# A helical minibinder against Methanosarcina bacterioferritin

Target, bacterioferritin from Methanosarcina: MKGNEKMIEHLNARLAEELTAINQYFVHAEMCEDWNYKRLGEVVEKRAITEMKHAEKLIERILFLEGRPIVSNLNEITIGSFVPEMHENDRRAEEGAIKGYNESIRLASEIGDNDTKSLLESILKEETEHIDWIEAQLDQISHIGIQNYLAQQIYE

Starting binder: SSEEEDARDQAELARLAARLRRLERRLERSDDPEESAEIIEEIFETLMQYYAVQRRIVRRQRRQ

Predicted starting complex, target first:
């Protein structure tokens, strides 16, 4: 089915963000493992896998609309050197994704593309869960201190 | 040396980016869902390699 060109542009913009997030989160998960914060590493790795599933769904939708999936526009990842910086960088990535998904959902609604709107809404819900978890981590660090927080991250 | 490592890493980034562009074109031309799924897996593998090189560059810069 031939889709709206602006909708395809938006889907490719979301795809670029997802591909960036996949790699940022895998790098952060590897760093948590290197630091022996295995509990953190496992959660961050699972988040990266969820972003891979988002990218697959976006690619499939672009192809269905007879658009060209663009996977070669490579954005920079923002890597933290310590756990609080990791969480803040990931929080900003999720916040940017949420803003972008809301803009793309608005367009999907305006043009009457309800299947794209529904897909983007399902992804947005998962991105909201991601930022809620990250904000909870930052709150814990604030409330119990970084040393106590990290001590709880060593064991799965 | 640091300059030799940087040159090798930049060359590898260029090769991986070129591979991503080839995979992109293959995906666009694919009419077979099984083939498309295989190409998507290759894209993710290539992206992971690309960002691994990029991470190596960032680590080197932070140590300097």
């Amino acid at each position: 089915m031939k889709g709206n060109e602006k909708m395809i542009e938006h889907l490719n913009a979301r795809l670029a963000e997802e591909l960036t997030a996949i790699n940022q989160y895998f790098v952060h998960a590897e760093m948590c493992e290197d630091w022996n914060y295995k509990r953190l590493g496992e959660v961050v790795e699972k988040r990266a896998i969820t972003e891979m599933k988002h990218a697959e769904k976006l690619i499939e939708r672009i192809l269905f609309l007879e658009g060209r999936p663009i996977v070669s526009n490579l954005n920079e990842i923002t890597i933290g050197s310590f756990v609080p910086e990791m969480h803040e960088n990931d929080r900003r990535a999720e916040e940017g994704a949420i803003k972008g998904y809301n803009e793309s959902i608005r367009l999907a609604s305006e043009i009457g593309d309800n299947d794209t709107k529904s897909l983007l809404e399902s992804i947005l819900k998962e991105e909201t869960e991601h930022i809620d978890w990250i904000e909870a981590q930052l709150d814990q660090i604030s409330h119990i201190g970084i040393q106590n927080y990290l001590a709880q991250q060593i064991y799965e | 040396s640091s300059e030799e490592e940087d040159a090798r890493d930049q060359a590898e980034l260029a090769r991986l980016a070129a591979r991503l562009r080839r995979l992109e074109r293959r995906l666009e031309r694919s009419d077979d869902p099984e083939e498309s799924a295989e190409i998507i897996e290759e894209i993710f593998e290539t992206l992971m390699q690309y960002y691994a090189v990029q991470r190596r560059i960032v680590r080197r810069q932070r140590r300097q």

The site combined a helical surface of the target, bearing Asn23, Phe26, Glu30, Met52 and Ile59, with a loop running through Arg68, Val71, Ser72 and Leu74. The binder's first helix lay mainly along the loop and its second across the helices. All structures and binding outcomes here were computed by a predictive model, and none was measured.

## Serine in place of Glu24

The binder's Glu24 formed a salt bridge with the target's Arg68, touched Ile70 and Val71, and hydrogen-bonded to Ser72. With serine there, predicted affinity fell. A hydrogen bond to the target's Pro69 backbone apparently did not repay the lost contacts.

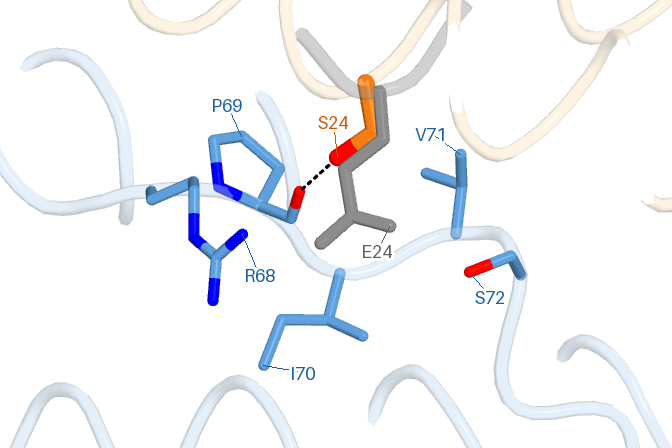
Serine in place of Glu24 beside target residues Arg68 to Ser72, with the old side chain gray, the new orange and the target blue. In every panel, a dashed line is a polar contact in that particular model; only those that persist from model to model count as bonds in the text.

## Threonine in place of Tyr51

Tyr51, on the second helix, rested against the target's Asn23. Threonine raised predicted affinity sharply, and this mutant became the working design. The new residue hydrogen-bonded to Asn23 and touched the target's Phe26, suggesting that a compact polar group fitted better than a bulky ring.

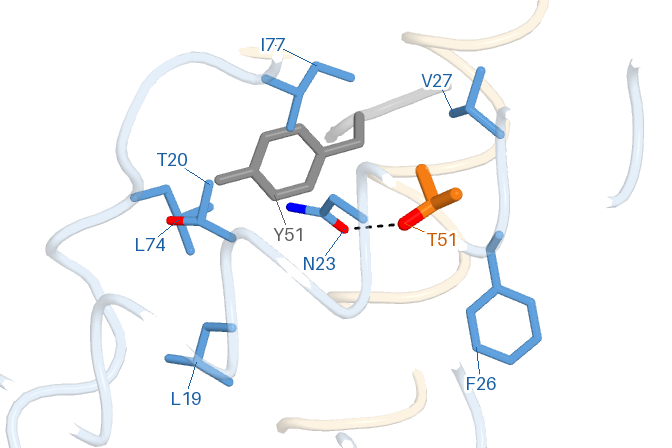
Threonine in place of Tyr51, near the target's Asn23 and Phe26.

## Methionine in place of Leu20, proline in place of Leu47

Leu20 touched the target's Ser72, and Leu47 its Leu19 and Leu74. Predicted affinity fell steeply, and the binder could not be placed reliably. Proline probably disrupted the second helix, although methionine may have contributed.

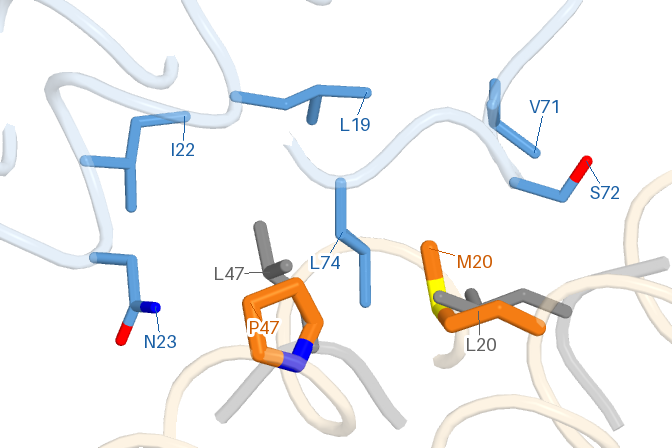
Methionine in place of Leu20 and proline in place of Leu47, near the target's Leu19, Ser72 and Leu74.

## Valine in place of Ile43

Ile43, on the second helix, lay against the target's Val71. Predicted affinity rose with valine, which was carried forward. The partner stayed the same, so the smaller side chain may simply have fitted more comfortably.

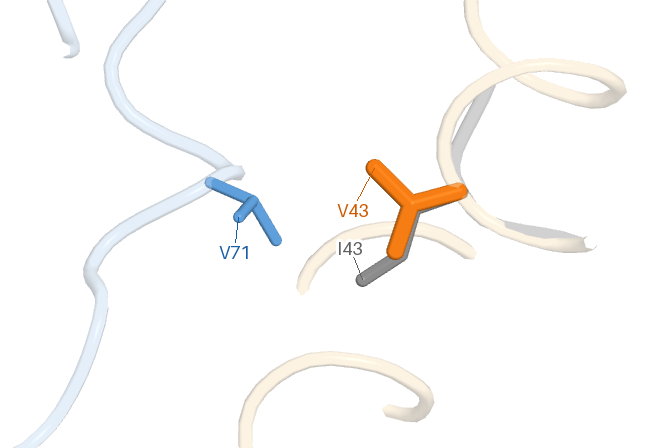
Valine in place of Ile43, beside the target's Val71.

## Arginine in place of Asp31

Asp31, in the binder's connecting loop, had no lasting partner on the target. Reversing its charge left predicted affinity level, and the change was dropped. Arginine found no partner either.

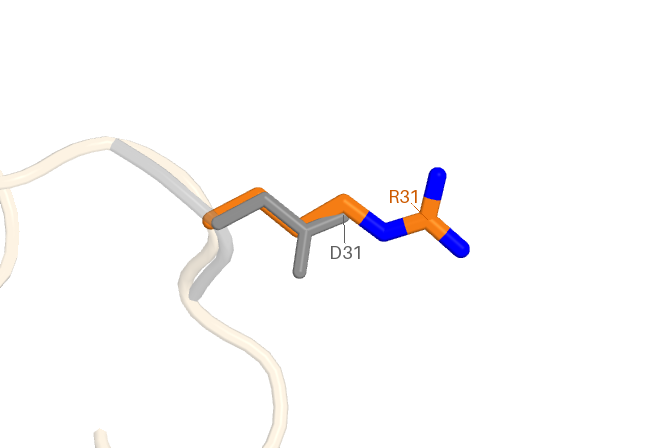
Arginine in place of Asp31, with no target residue near enough to draw.

## Leucine in place of Arg21, isoleucine in place of Arg62

Arg21 touched the target's Ser72 and Arg62 its Met31. Predicted affinity held steady, and neither change was kept. Leucine still met Ser72, while isoleucine reached the target's Ser81, so neither charge appeared essential.

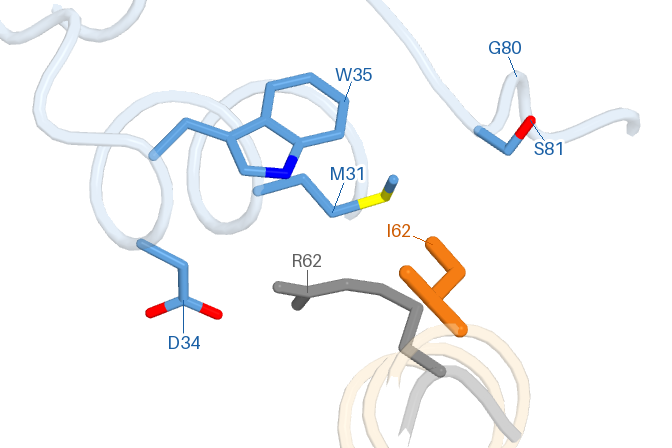
Isoleucine in place of Arg62, near the target's Met31 and Ser81.

## Aspartate in place of Glu24, isoleucine in place of Val43

Glu24 engaged the target's loop from Arg68 to Ser72, and Val43 met its Val71. A large fall in predicted affinity followed. The shorter aspartate kept hydrogen bonds to the loop but lost the Arg68 salt bridge, probably adding to the cost of restoring the less favored isoleucine.

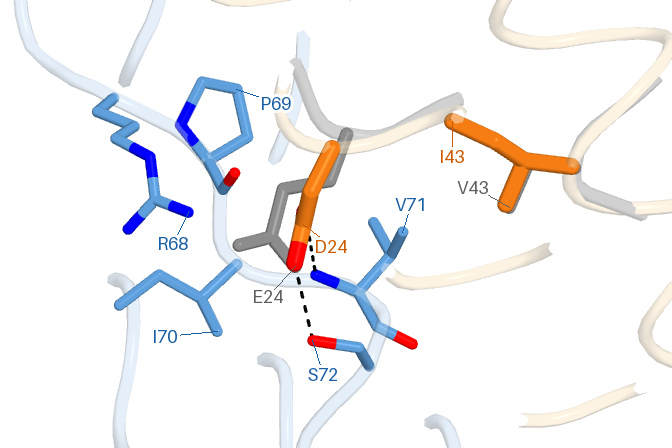
Aspartate in place of Glu24 and isoleucine in place of Val43, beside target residues Arg68 to Ser72.

## Alanine in place of Val43, serine in place of Arg62

Val43 touched the target's Val71 and Arg62 its Met31. Shortening both lowered predicted affinity. Neither replacement stayed in contact with the target, and either loss could have been responsible.

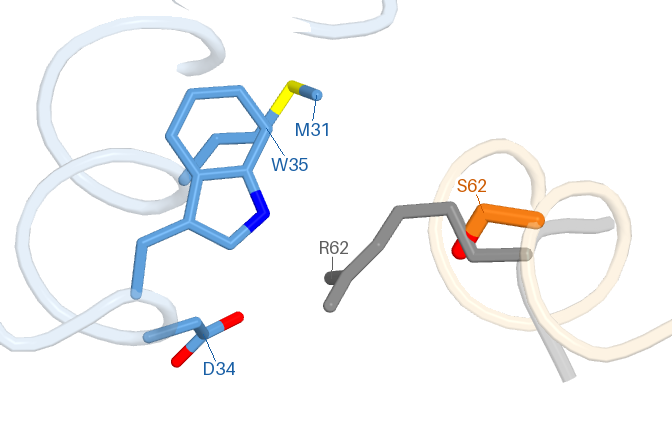
Serine in place of Arg62, near the target's Met31, Asp34 and Trp35.

## Tyrosine in place of Arg21, isoleucine in place of Gln54

Arg21 lay against the target's Ser72, and Gln54 against its Ile77. Predicted affinity fell for this mutant. Tyrosine kept the Ser72 contact, whereas isoleucine left Ile77 for the target's Val27. That shift may have been costly, but neither change was tried alone.

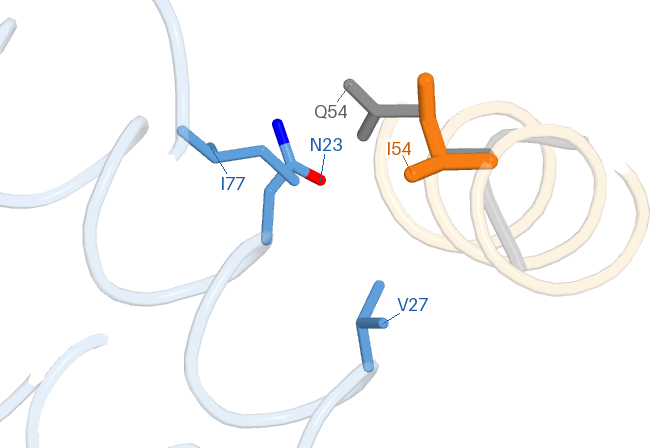
Isoleucine in place of Gln54, among the target's Asn23, Val27 and Ile77.

## Serine in place of Glu24, aspartate in place of Arg25

Glu24 still paired with the target's Arg68, while neighboring Arg25 had no regular partner. Predicted affinity rose, and both changes entered the working design.

Serine hydrogen-bonded to the target's backbone at Pro69 and Val71, and aspartate took over the Arg68 salt bridge. The binder's Leu20 exchanged Leu74 for Val71 on the target, and its Leu27 gained Ile59. Serine alone had lowered predicted affinity in the starting design, so it plausibly worked here because the acidic charge had moved next door.

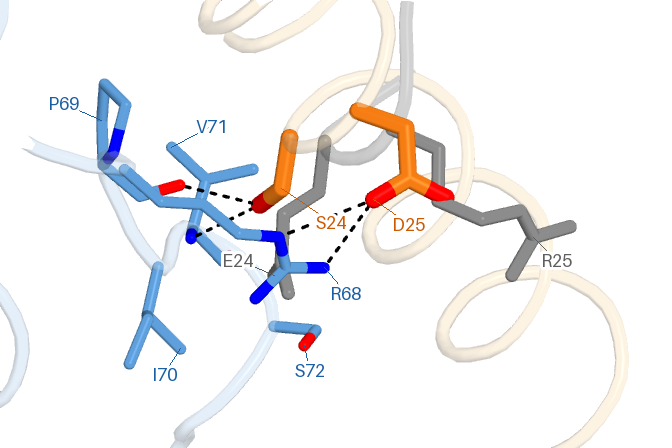
Serine in place of Glu24 and aspartate in place of Arg25, beside the target's Arg68, Pro69 and Val71.

## Histidine in place of Gln54

Gln54 now hydrogen-bonded to the target's Asn23 and touched its Ile77. Predicted affinity scarcely moved, and glutamine stayed. Histidine retained only the Ile77 contact, suggesting that the hydrogen bond was dispensable.

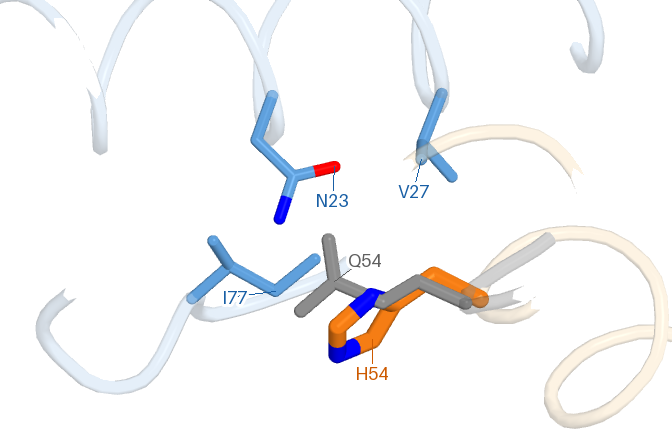
Histidine in place of Gln54, near the target's Asn23 and Ile77.

## Glutamine in place of Leu47, leucine in place of Arg55

Leu47 sat among the target's Ile22, Asn23 and Leu74, while Arg55 only grazed its Val27 and Glu30. Predicted affinity was about unchanged, and the pair was set aside. Glutamine hydrogen-bonded to the target's Asn23 and Leu19 backbone, and leucine settled against Val27 and Glu30. The binder's Arg59 and Arg62 gained salt bridges to the target's Glu30 and Asp34, respectively. Gains and losses may have cancelled.

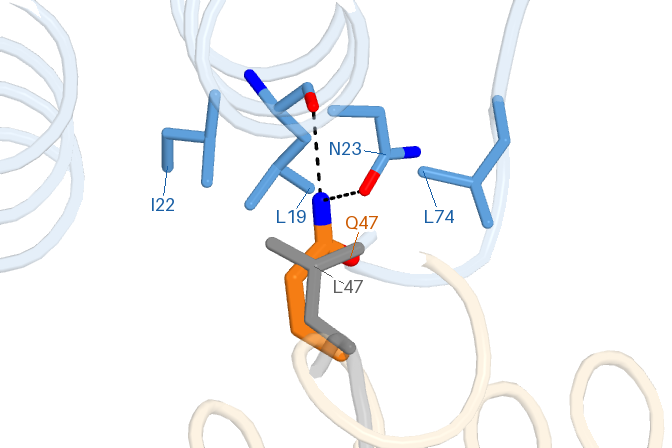
Glutamine in place of Leu47, among the target's Leu19, Ile22, Asn23 and Leu74.

## Glutamine in place of Leu47

This mutant replaced only Leu47, the partner of the target's Ile22, Asn23 and Leu74. Predicted affinity fell sharply. Glutamine hydrogen-bonded to the target's Asn23 and Val71 backbone but lost Ile22 and Leu74, probably a poor trade in such nonpolar surroundings. By inference, Leu55 had offset this cost in the preceding mutant.

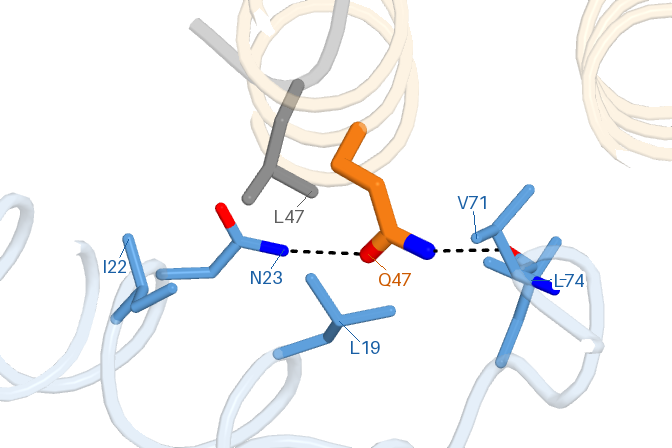
Glutamine in place of Leu47, near the target's Ile22, Asn23, Val71 and Leu74.

## Alanine in place of Phe44

Phe44, on the second helix, covered the target's Met52, Ala55 and Glu56. Removing its ring lowered predicted affinity. Alanine reached only Met52 and presumably left much of the patch uncovered.

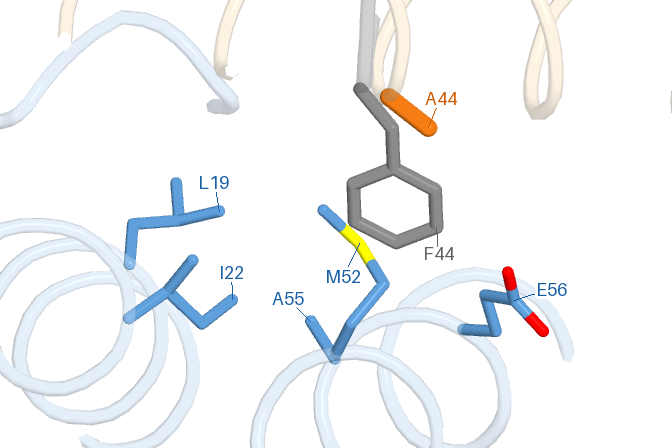
Alanine in place of Phe44, facing the target's Met52, Ala55 and Glu56.

## Leucine in place of Arg21

Arg21, on the first helix, still touched the target's Ser72. Leucine made no real difference to predicted affinity and was not adopted. It kept the same contact, which evidently needed no charge.

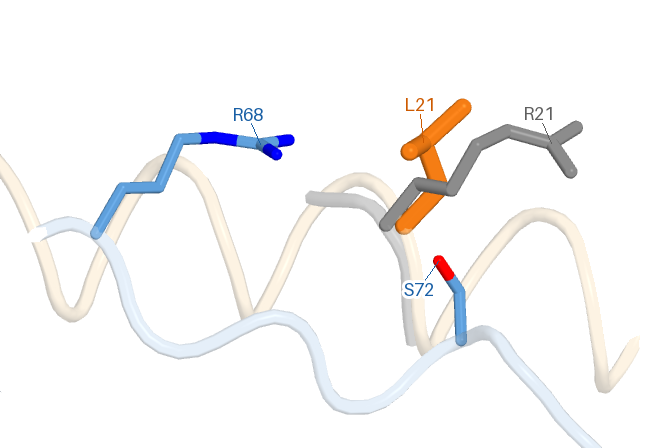
Leucine in place of Arg21, near the target's Arg68 and Ser72.

## Isoleucine in place of Ala17, leucine in place of Arg55

Ala17 just brushed the target's Ser72, and Arg55 its Val27 and Glu30. Predicted affinity rose, making this mutant the working design. Isoleucine reached the target's Leu74 and leucine lay against its Glu30. The binder's Val58 gained a contact with the target's Met31, while its Gln54 lost the hydrogen bond to Asn23. Closer nonpolar packing was the likely benefit, though the credit could not be divided between the changes.

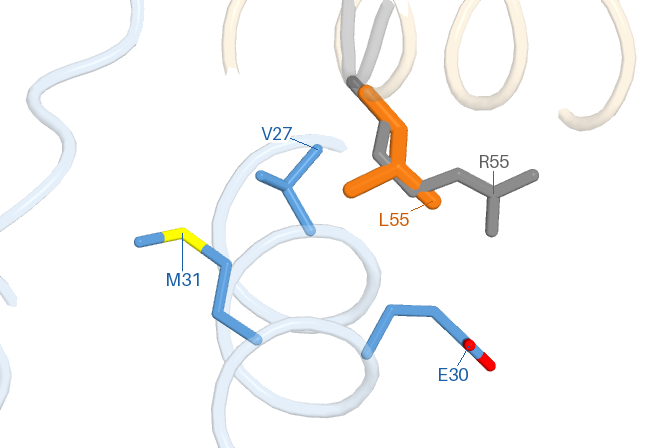
Leucine in place of Arg55, near the target's Val27, Glu30 and Met31.

## Tryptophan in place of Phe44

Phe44 remained against the target's Met52, Ala55 and Glu56. With tryptophan, predicted affinity stayed level, so phenylalanine was retained. The larger ring also reached the target's Leu19 and Ile22 and hydrogen-bonded to Glu56. These gains may have been offset as the binder's Glu41 approached the like-charged Glu56 and its Leu27 lost the target's Leu63.

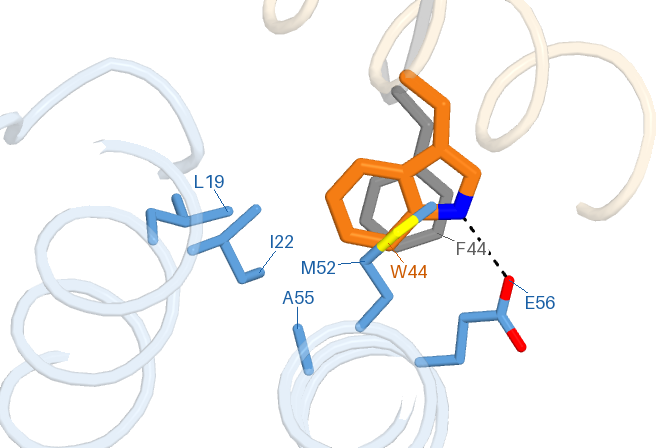
Tryptophan in place of Phe44, among the target's Leu19, Ile22, Met52, Ala55 and Glu56.

## Histidine in place of Leu23, serine in place of Leu27

On the first helix, Leu23 skimmed the target's Val71, and Leu27 nestled among its Ile59, Leu63 and Pro69. Predicted affinity fell. Histidine remained marginal and serine kept only Pro69, so lost hydrophobic contact at position 27 was the likelier, though unproven, cause.

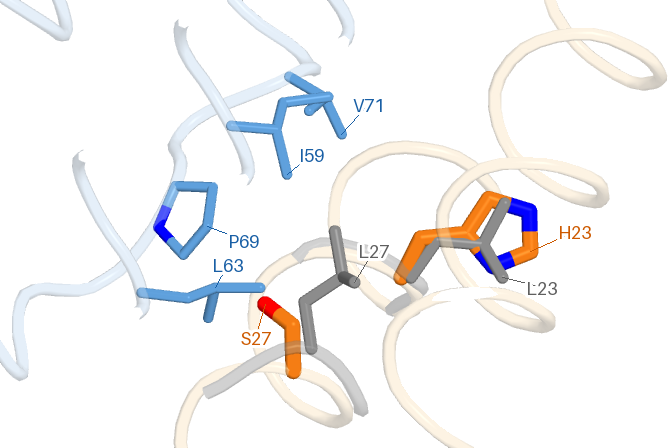
Histidine in place of Leu23 and serine in place of Leu27, near the target's Ile59, Leu63, Pro69 and Val71.

## The resulting design

The best design overall carried Ile17, Ser24, Asp25, Val43, Thr51 and Leu55. Its interface was modelled with confidence, and its predicted affinity stood far above that of the start.

Final binder: SSEEEDARDQAELARLIARLRRLSDRLERSDDPEESAEIIEEVFETLMQYTAVQLRIVRRQRRQ

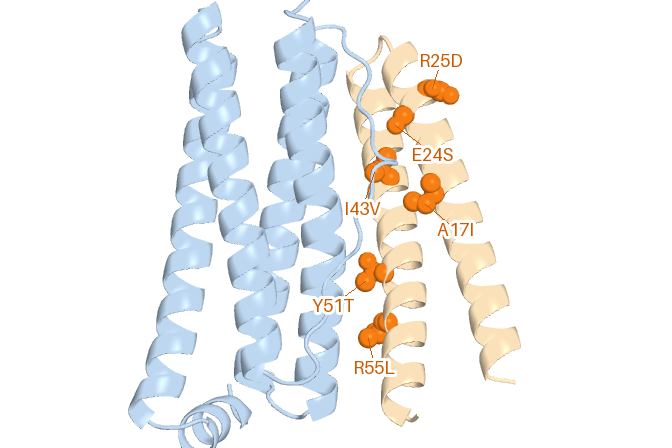
The whole final complex, with the target pale blue, the binder pale orange and the changed side chains as orange spheres.

## What the target wants from a binder

The predictions favored a hydrophobic core: leucine at binder position 47 against the target's Ile22 and Leu74, an aromatic ring at 44 over Met52 and Ala55, valine at 43 against Val71, and probably leucine at 27 against Ile59 and Leu63. Isoleucine at 17 and leucine at 55 were favored as a pair.

Among polar contacts, they favored threonine at 51 for the target's Asn23, and serine at 24 for the loop backbone when aspartate at 25 paired with Arg68. The binder's Glu28 also bridged to Arg68, and its Arg59 to Glu30 and Asp34, though neither was varied. Positions 21 and 31 offered no gain.

The predictions weighed against tyrosine at 51, alanine at 44, glutamine or a helix-breaking proline at 47, and shortening Glu24 without supplying another acid for the target's Arg68.